Scientist: The target is the TY5A protein from Dinophyceae, possibly a single domain of it: MAALRVSVKLGKETTDLDFDNAEATLGDLRSKIEQDMSLAKAKQQLICAGRRWQGIAFTDSLTLREAAGAKGLKDVDGVKTIHVMLIPPAPSAGVGDTDEVSRCAAQVGEAREIVAKLPDTKSDEARKAVLLAQDLLVKASTALDNLDLVGAQRERRRDLLKQIEAVEQDIEAKKRT

The starting design is a 68-residue minibinder: NKEEEEELEEFKELAEEIFKLFEKYRSEEYFELFIEIYKDAVEDKSEEQREEYRKIFEYYLEKFLREL

A model of the two together, with the target as the first chain:
Amino acid sequence: MAALRVSVKLGKETTDLDFDNAEATLGDLRSKIEQDMSLAKAKQQLICAGRRWQGIAFTDSLTLREAAGAKGLKDVDGVKTIHVMLIPPAPSAGVGDTDEVSRCAAQVGEAREIVAKLPDTKSDEARKAVLLAQDLLVKASTALDNLDLVGAQRERRRDLLKQIEAVEQDIEAKKRT
Amino acid sequence: NKEEEEELEEFKELAEEIFKLFEKYRSEEYFELFIEIYKDAVEDKSEEQREEYRKIFEYYLEKFLREL
Repeated sequence: MAALRVSVKLGKETTDLDFDNAEATLGDLRSKIEQDMSLAKAKQQLICAGRRWQGIAFTDSLTLREAAGAKGLKDVDGVKTIHVMLIPPAPSAGVGDTDEVSRCAAQVGEAREIVAKLPDTKSDEARKAVLLAQDLLVKASTALDNLDLVGAQRERRRDLLKQIEAVEQDIEAKKRT
Repeated sequence: NKEEEEELEEFKELAEEIFKLFEKYRSEEYFELFIEIYKDAVEDKSEEQREEYRKIFEYYLEKFLREL
């Protein structure tokens, strides 16, 4: 008997994924979707209880119980069950998806400006600004990972991912001061 | 409260994103997803909260229908 079941809806299809560990994580779910539903982790966009599992709050180490919360965890025929939905993957973005790379670059630039303007003193305002910057960076990196890029655009993505890391390092350095 | 306002804003952002996918790719699966997301989002909400979700839902439902 499964310790936890995740019912994954993609379009009209529903796939039940069973876990032996009640503390299964979002990373475990993404691996199982990749294996059982043949959908690359980078293309997985999950929704639960009207909330997209995206951004800084939804890392791979987060347990599925924590991600779903009390509202998302149901008893279905004696099995603890979480209902999630996948956003149907877009048809291949392929060669020429340059507008999306530019949008991601703008998100990284916005995050950098937020971090550059952070005050040296800790406050609720400063904390919220950090969370906004981190959310922009996670959204940008996730979107970049979803793109099928070739040639110079692959190099641009690599550069943007390095920029994301640099801004994240700046955030961590400011937290220590 | 602030958590309820943030949750509502996240729903609005999600609806906009799904609509843009529908607008770009014209797959019925995005419209069906939008409907299911709304149903799931309001399941455990109070009547007062549901009214705010319904306003957002109706706004995007009209946008979806205009794109037919």

Where do they meet?

Colleague: The binder's first two helices lie over the target's I47, M85 and I87 and the loop from P88 to P91. Nearby are the target's positively charged K9, R51, R52, K71 and K74. All structures and outcomes here are model predictions, untested by experiment. Each design is compared with the parent sequence, meaning the best so far.

Scientist: Take E13D, L33V and E36N. On the binder's second helix, L33 packs against target I47, M85 and I87, and E36 forms a salt bridge with target K9. E13 only grazes the target. Does the binder become less sticky?

Colleague: Yes, it is predicted to be less sticky. V33 touches target M85 and P88 but neither isoleucine, N36 loses the salt bridge, and binder D40 loses a hydrogen bond. Reduced hydrophobic cover and the missing charge may both matter.

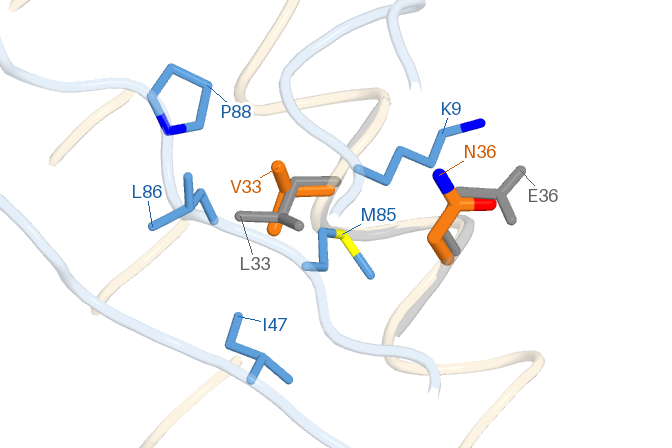
L33V and E36N near target K9, I47 and M85, with the old binder laid onto the new pose, old side chains gray, new ones orange and target residues blue. Throughout, dashed lines are the polar contacts of just the one model drawn; the description keeps to bonds found in a majority of the models.

Scientist: Do L14D, E32N and E36R improve or worsen binding? On the first helix, L14 rests on target I47 and R52. E32 brushes target K12, and E36 pairs with target K9.

Colleague: They worsen predicted binding greatly, leaving no reliable pose. Plausibly, aspartate is costly to bury against isoleucine, and arginine repels target K9.

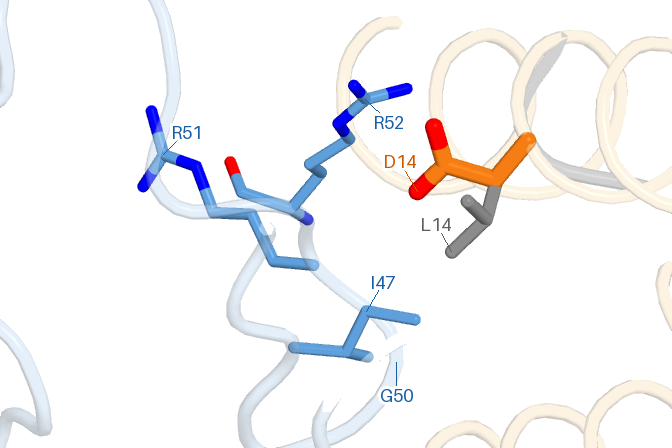
L14D near target I47 and R52, with the variant laid onto the earlier design's pose.

Scientist: Do E10A, E32N and D44K make the association less stable? Binder E10 and D44 form salt bridges with target R51 and K74, while E32 is peripheral.

Colleague: Yes, it is modelled as less stable. Both bridges disappear, and K44 puts a positive charge beside target K74. That repulsion is a likely contributor, though nothing isolates it.

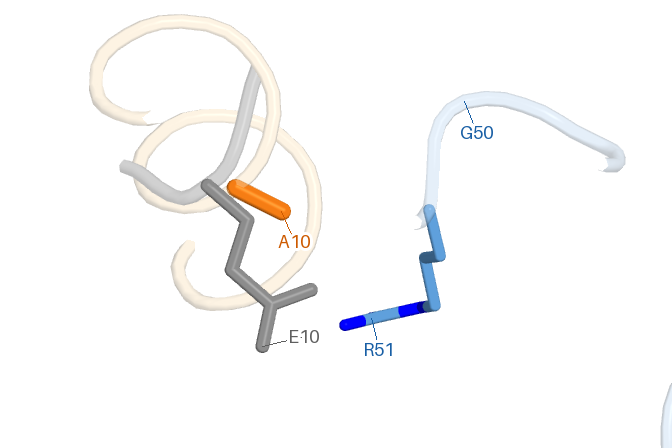
E10A beside target G50 and R51.

Scientist: With F11L, I18Y and E36K, is binding tighter or looser? Binder F11 skims target G50, I18 leans on target I87, and E36 pairs with target K9.

Colleague: Far looser in the prediction, with no dependable pose. Again a positive residue replaces the partner of target K9, and the bulkier tyrosine might also crowd the interface.

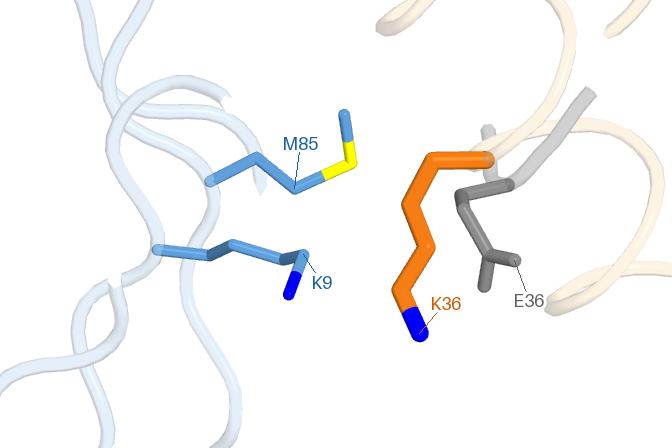
E36K with target K9 and M85.

Scientist: Is the design with E17W, Y30L and E43Q a stronger binder? E17 bridges to target R52, and E43 grazes target K74. Y30, on the second helix, covers target I87 and P88 and hydrogen-bonds to the P88 backbone.

Colleague: No, it is predicted to be much weaker. The pose shifts, and although W17 lies against target Q45, R52 and I87, L30 hardly reaches the target. Leucine has neither tyrosine's ring nor its hydroxyl, which probably loosens the hold on that loop.

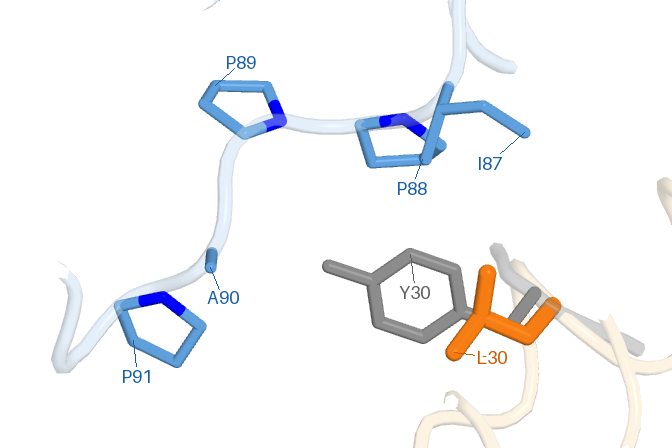
Y30L beside target I87 through P91.

Scientist: Do L14F, Y25H and E36K make it less sticky? Binder L14 touches target I47 and R52, Y25 sits on target A90 and P91, and E36 pairs with target K9.

Colleague: Yes, far less sticky by prediction, and no convincing pose emerges. The charge reversal at 36 is again suspect, but phenylalanine could also be too large at 14.

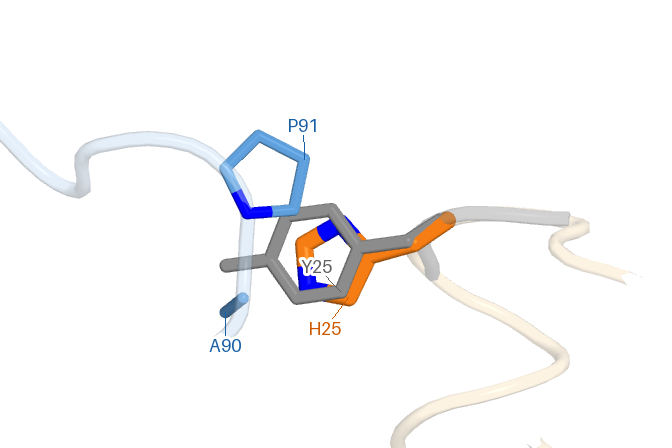
Y25H near target A90 and P91, with the variant laid onto the earlier design's pose.

Scientist: Do L21F, E29L and Y30W improve or worsen binding? Binder L21 grazes target I87, E29 contacts target G11 and P88, and Y30 bonds to the target's P88 backbone.

Colleague: They worsen computed binding sharply. W30 still covers target I87 and P88 but lacks the hydrogen bond, L29 loses target P88, and F21 makes only glancing contact. An aromatic ring alone may not suffice at 30.

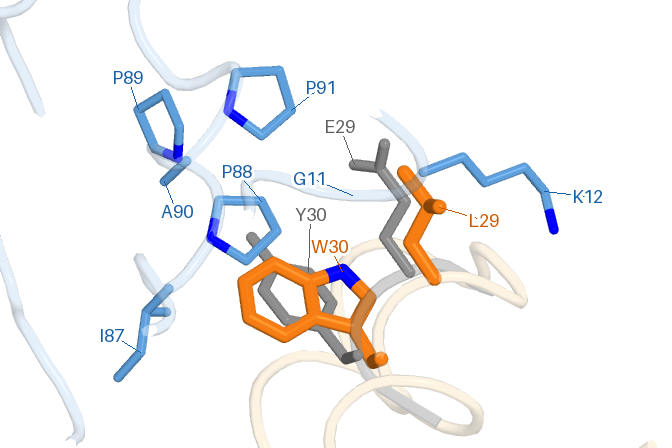
Y30W and E29L near target G11, I87 and P88.

Scientist: Do Y25F and Y30K make the association less stable? Both tyrosines lie along the target's proline-rich loop.

Colleague: Yes, much less stable in the model. F25 keeps its contacts with target A90 and P91, whereas K30 loses target I87 and the backbone hydrogen bond. That points toward position 30 as the likelier cause.

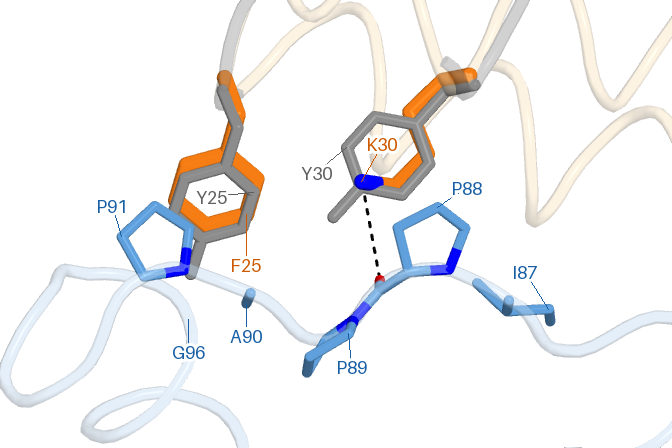
Y30K and Y25F along target I87 through P91.

Scientist: With E7D, L14T and I37V, is binding tighter or looser? Binder E7 pairs with target K71, L14 rests on target I47 and R52, and I37 also touches that isoleucine.

Colleague: Tighter, as predicted, so this becomes the parent sequence. D7 and V37 keep their partners. T14 retains its packing and adds a hydrogen bond to the target's G50 backbone, while binder E13 gains a salt bridge with target R52. Threonine may suit this spot because it offers a methyl group to the isoleucine and a hydroxyl to the loop, though the credit cannot be separated.

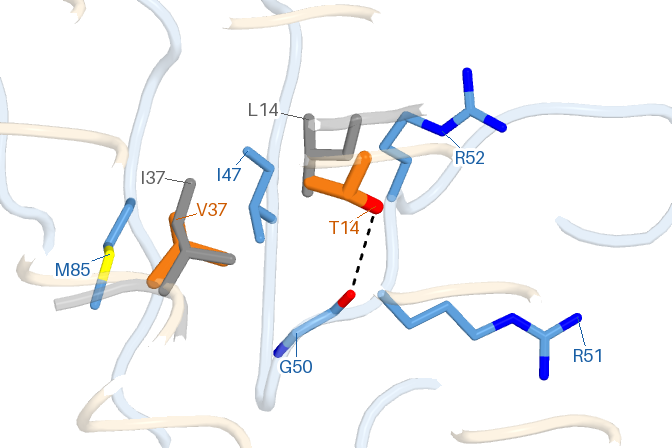
L14T and I37V near target I47, G50 and R52.

Scientist: Is the design with E13D, L33S and D44F stronger? Binder E13 now pairs with target R52, L33 covers target M85 and I87, and D44 only skims target K71 and K74.

Colleague: No, it is expected to be far weaker. F44 reaches target K71, but the pose shifts, D13 loses the bridge, and S33 contacts only target P88. Small, polar serine probably leaves the hydrophobic patch poorly covered.

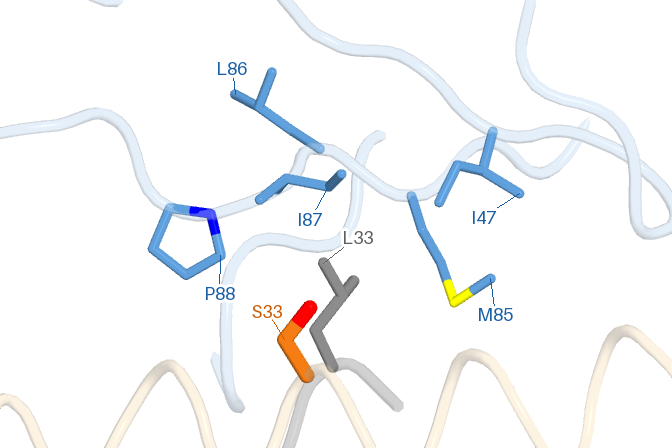
L33S near target M85, I87 and P88.

Scientist: Do E13D, E67L and L68Q make it less sticky? E13 has that bridge to target R52, while the other two, at the binder's C-terminus, have no steady target contact.

Colleague: No, it is predicted to be stickier, and all three carry forward. D13 only brushes target R52, and L67 and Q68 make no lasting contact. The contacts don't explain the gain, but the bridge appears dispensable.

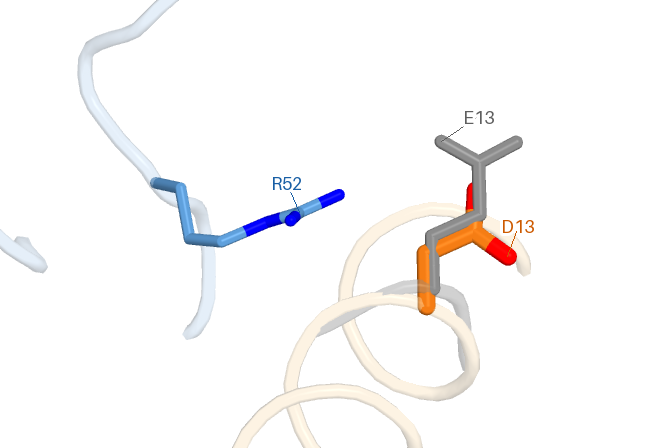
E13D beside target R52.

Scientist: Do F11S, T14W and Y30I improve or worsen binding? Binder F11 grazes target G50, T14 bonds to that residue's backbone, and Y30 bonds to the backbone of target P88 and P89.

Colleague: They worsen predicted binding severely, with no trustworthy pose. Two hydrogen-bonding hydroxyls go at once, and tryptophan may not fit where threonine sits.

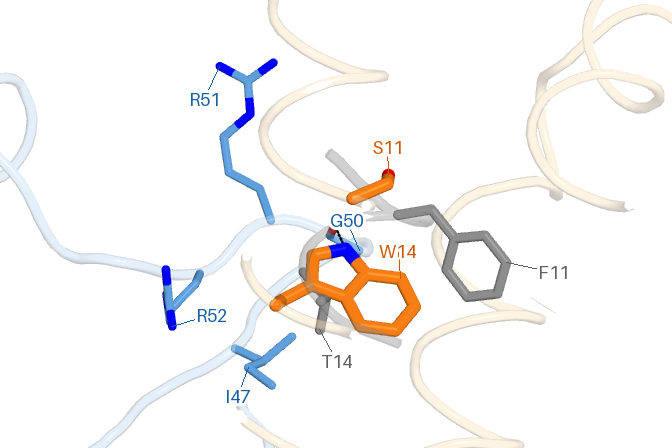
T14W and F11S near target I47, G50 and R52.

Scientist: Do E29Y, Y30I and A41V make the association less stable? Binder E29 and Y30 both lie on target P88, and A41 skims target A49 and G50.

Colleague: Yes, it is computed to be far less stable. Y29 and V41 touch much what their predecessors did, but I30 only grazes target P88, without hydrogen bonds. A tyrosine next door apparently cannot stand in for Y30.

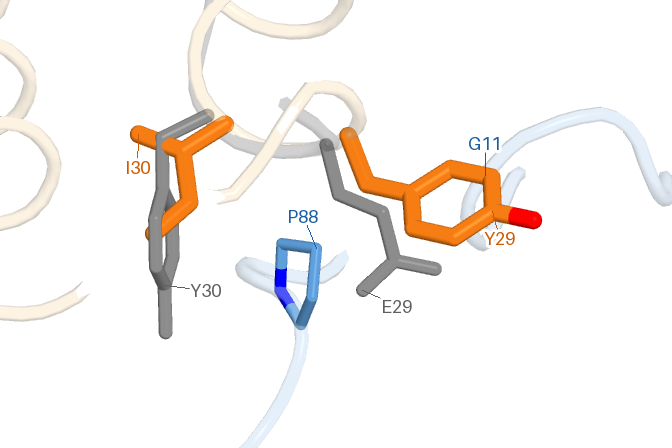
Y30I and E29Y near target G11 and P88, with the old binder laid onto the new pose.

Scientist: With E10D, L21I and R26K, is binding tighter or looser? Binder E10 rests on target R51, while L21 and R26 lightly touch target I87 and R154, respectively.

Colleague: Neither; predicted binding is about the same, so the parent sequence stays. D10 keeps its contact, I21 settles against target I87, and K26 has no steady partner. These conservative swaps seem to change little overall.

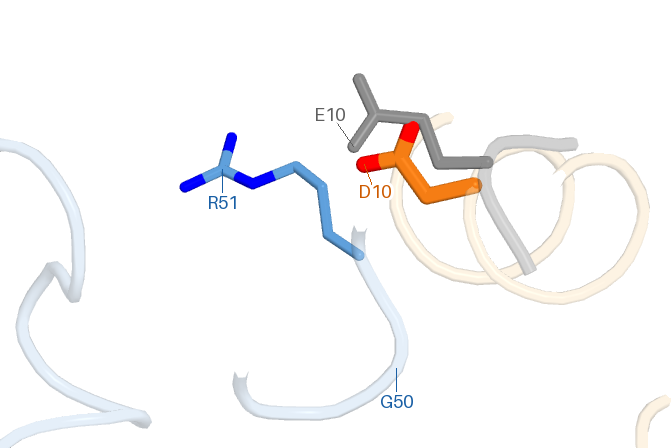
E10D beside target G50 and R51.

Scientist: Is the design with E10L, E32W and D40Q stronger? Binder E10 touches target R51, and E32 brushes target K12. D40 hydrogen-bonds to the target's A49 backbone and contacts its M85.

Colleague: No, far weaker in the prediction, without a credible pose. Glutamine may be too long to keep D40's hydrogen bond, and removing three acids could hurt against such a positive surface.

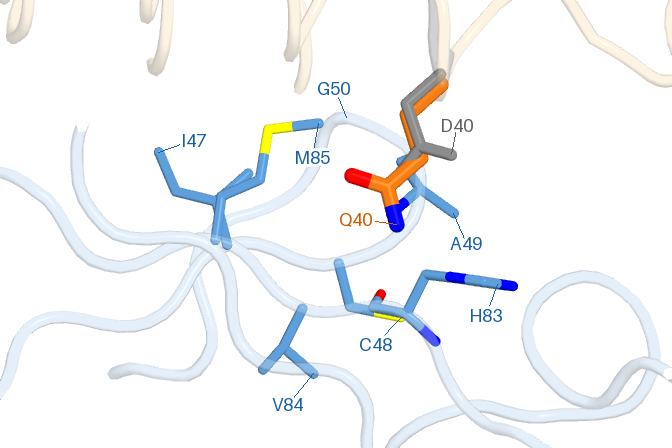
D40Q near target A49 and M85, with the variant laid onto the earlier design's pose.

Scientist: Do E10G and K45Y make it less sticky? Binder E10 lies on target R51, and K45, in the loop after the second helix, sits near the like charge of target K71.

Colleague: No, it is modelled as stickier and becomes the parent sequence. Y45 packs against target K71 and hydrogen-bonds to it, as does the backbone of binder A41. G10 makes little contact, binder D7 and E17 lose their previous salt bridges, and T14's hydrogen bond moves to the target's R52 backbone. Replacing repulsion with a favorable contact likely helps, though glycine may contribute.

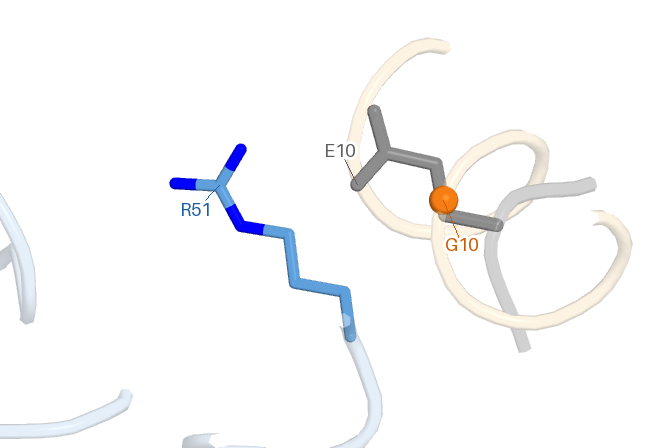
E10G beside target R51.

Scientist: Do E17V and E36D improve or worsen binding? Binder E17 now simply rests on target R52, and E36 still pairs with target K9.

Colleague: Neither; the prediction looks neutral, and they are not kept. V17 still touches target R52, and D36 retains both the salt bridge and the contact with target M85. At 36, charge seems to matter more than length.

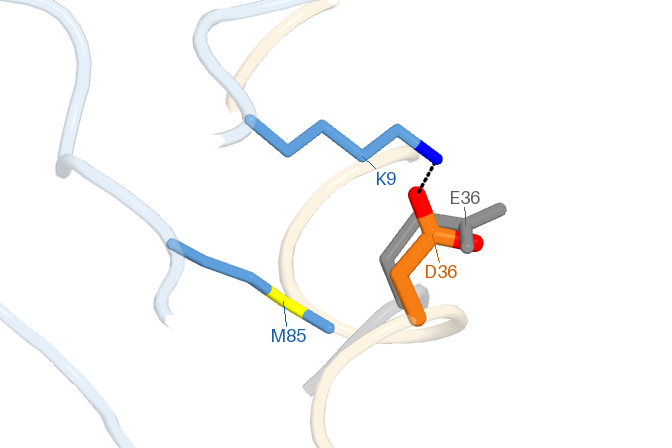
E36D with target K9 and M85.

Scientist: Do E17Y and Y25V make the association less stable? Binder E17 touches target R52, while Y25 covers target A90 and P91 and shares a backbone hydrogen bond with target G151.

Colleague: No, predicted stability is about the same, so the parent sequence stands. V25 keeps only target P91, while Y17 adds contacts with target I87 and Q45, including a hydrogen bond to the latter. Gains and losses may cancel, or both positions may be tolerant.

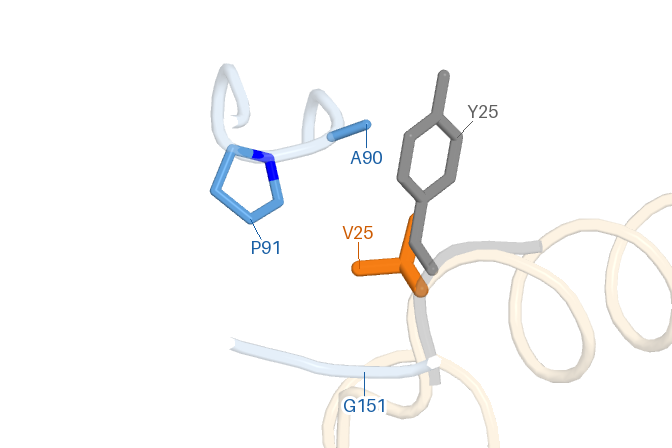
Y25V near target A90, P91 and G151.

Scientist: Which design is best overall?

Colleague: The one carrying E7D, E10G, E13D, L14T, I37V, K45Y, E67L and L68Q. It is predicted to bind far better than the start, with a confidently modelled interface: NKEEEEDLEGFKDTAEEIFKLFEKYRSEEYFELFIEVYKDAVEDYSEEQREEYRKIFEYYLEKFLRLQ

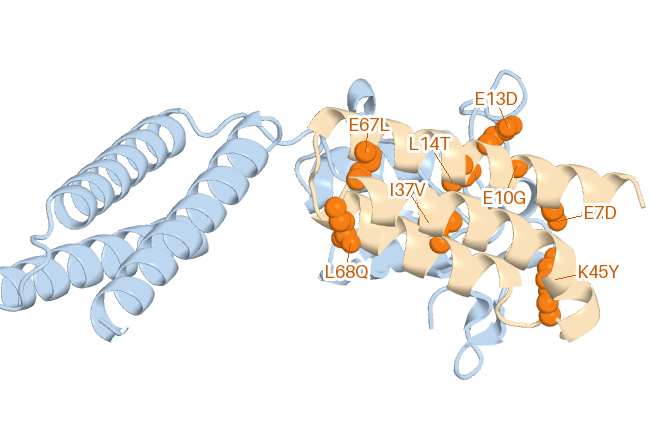
The final complex, with the target pale blue, the binder pale orange and side chains that differ from the start as orange spheres.

Scientist: What does this target want from a binder?

Colleague: Mutations always come in groups here, so single-position preferences are inferences. The predictions favor tyrosine at binder position 30, covering the target's proline-rich loop and bonding to its backbone; every design replacing it fares far worse. They favor leucine at 33 over target M85 and I87, valine at 37 against target I47, and a compact threonine at 14 that can both pack and hydrogen-bond.

Around that core, they favor an acid at 36 for target K9, aspartates at 40 and 44 for the target's A49 backbone and K74, and tyrosine at 45 against target K71. Positions 10, 13 and 17 appear more forgiving. They disfavor aspartate or large rings at 14, smaller side chains at 33, and positive charges at 36, 44 or 45, facing the target's lysines.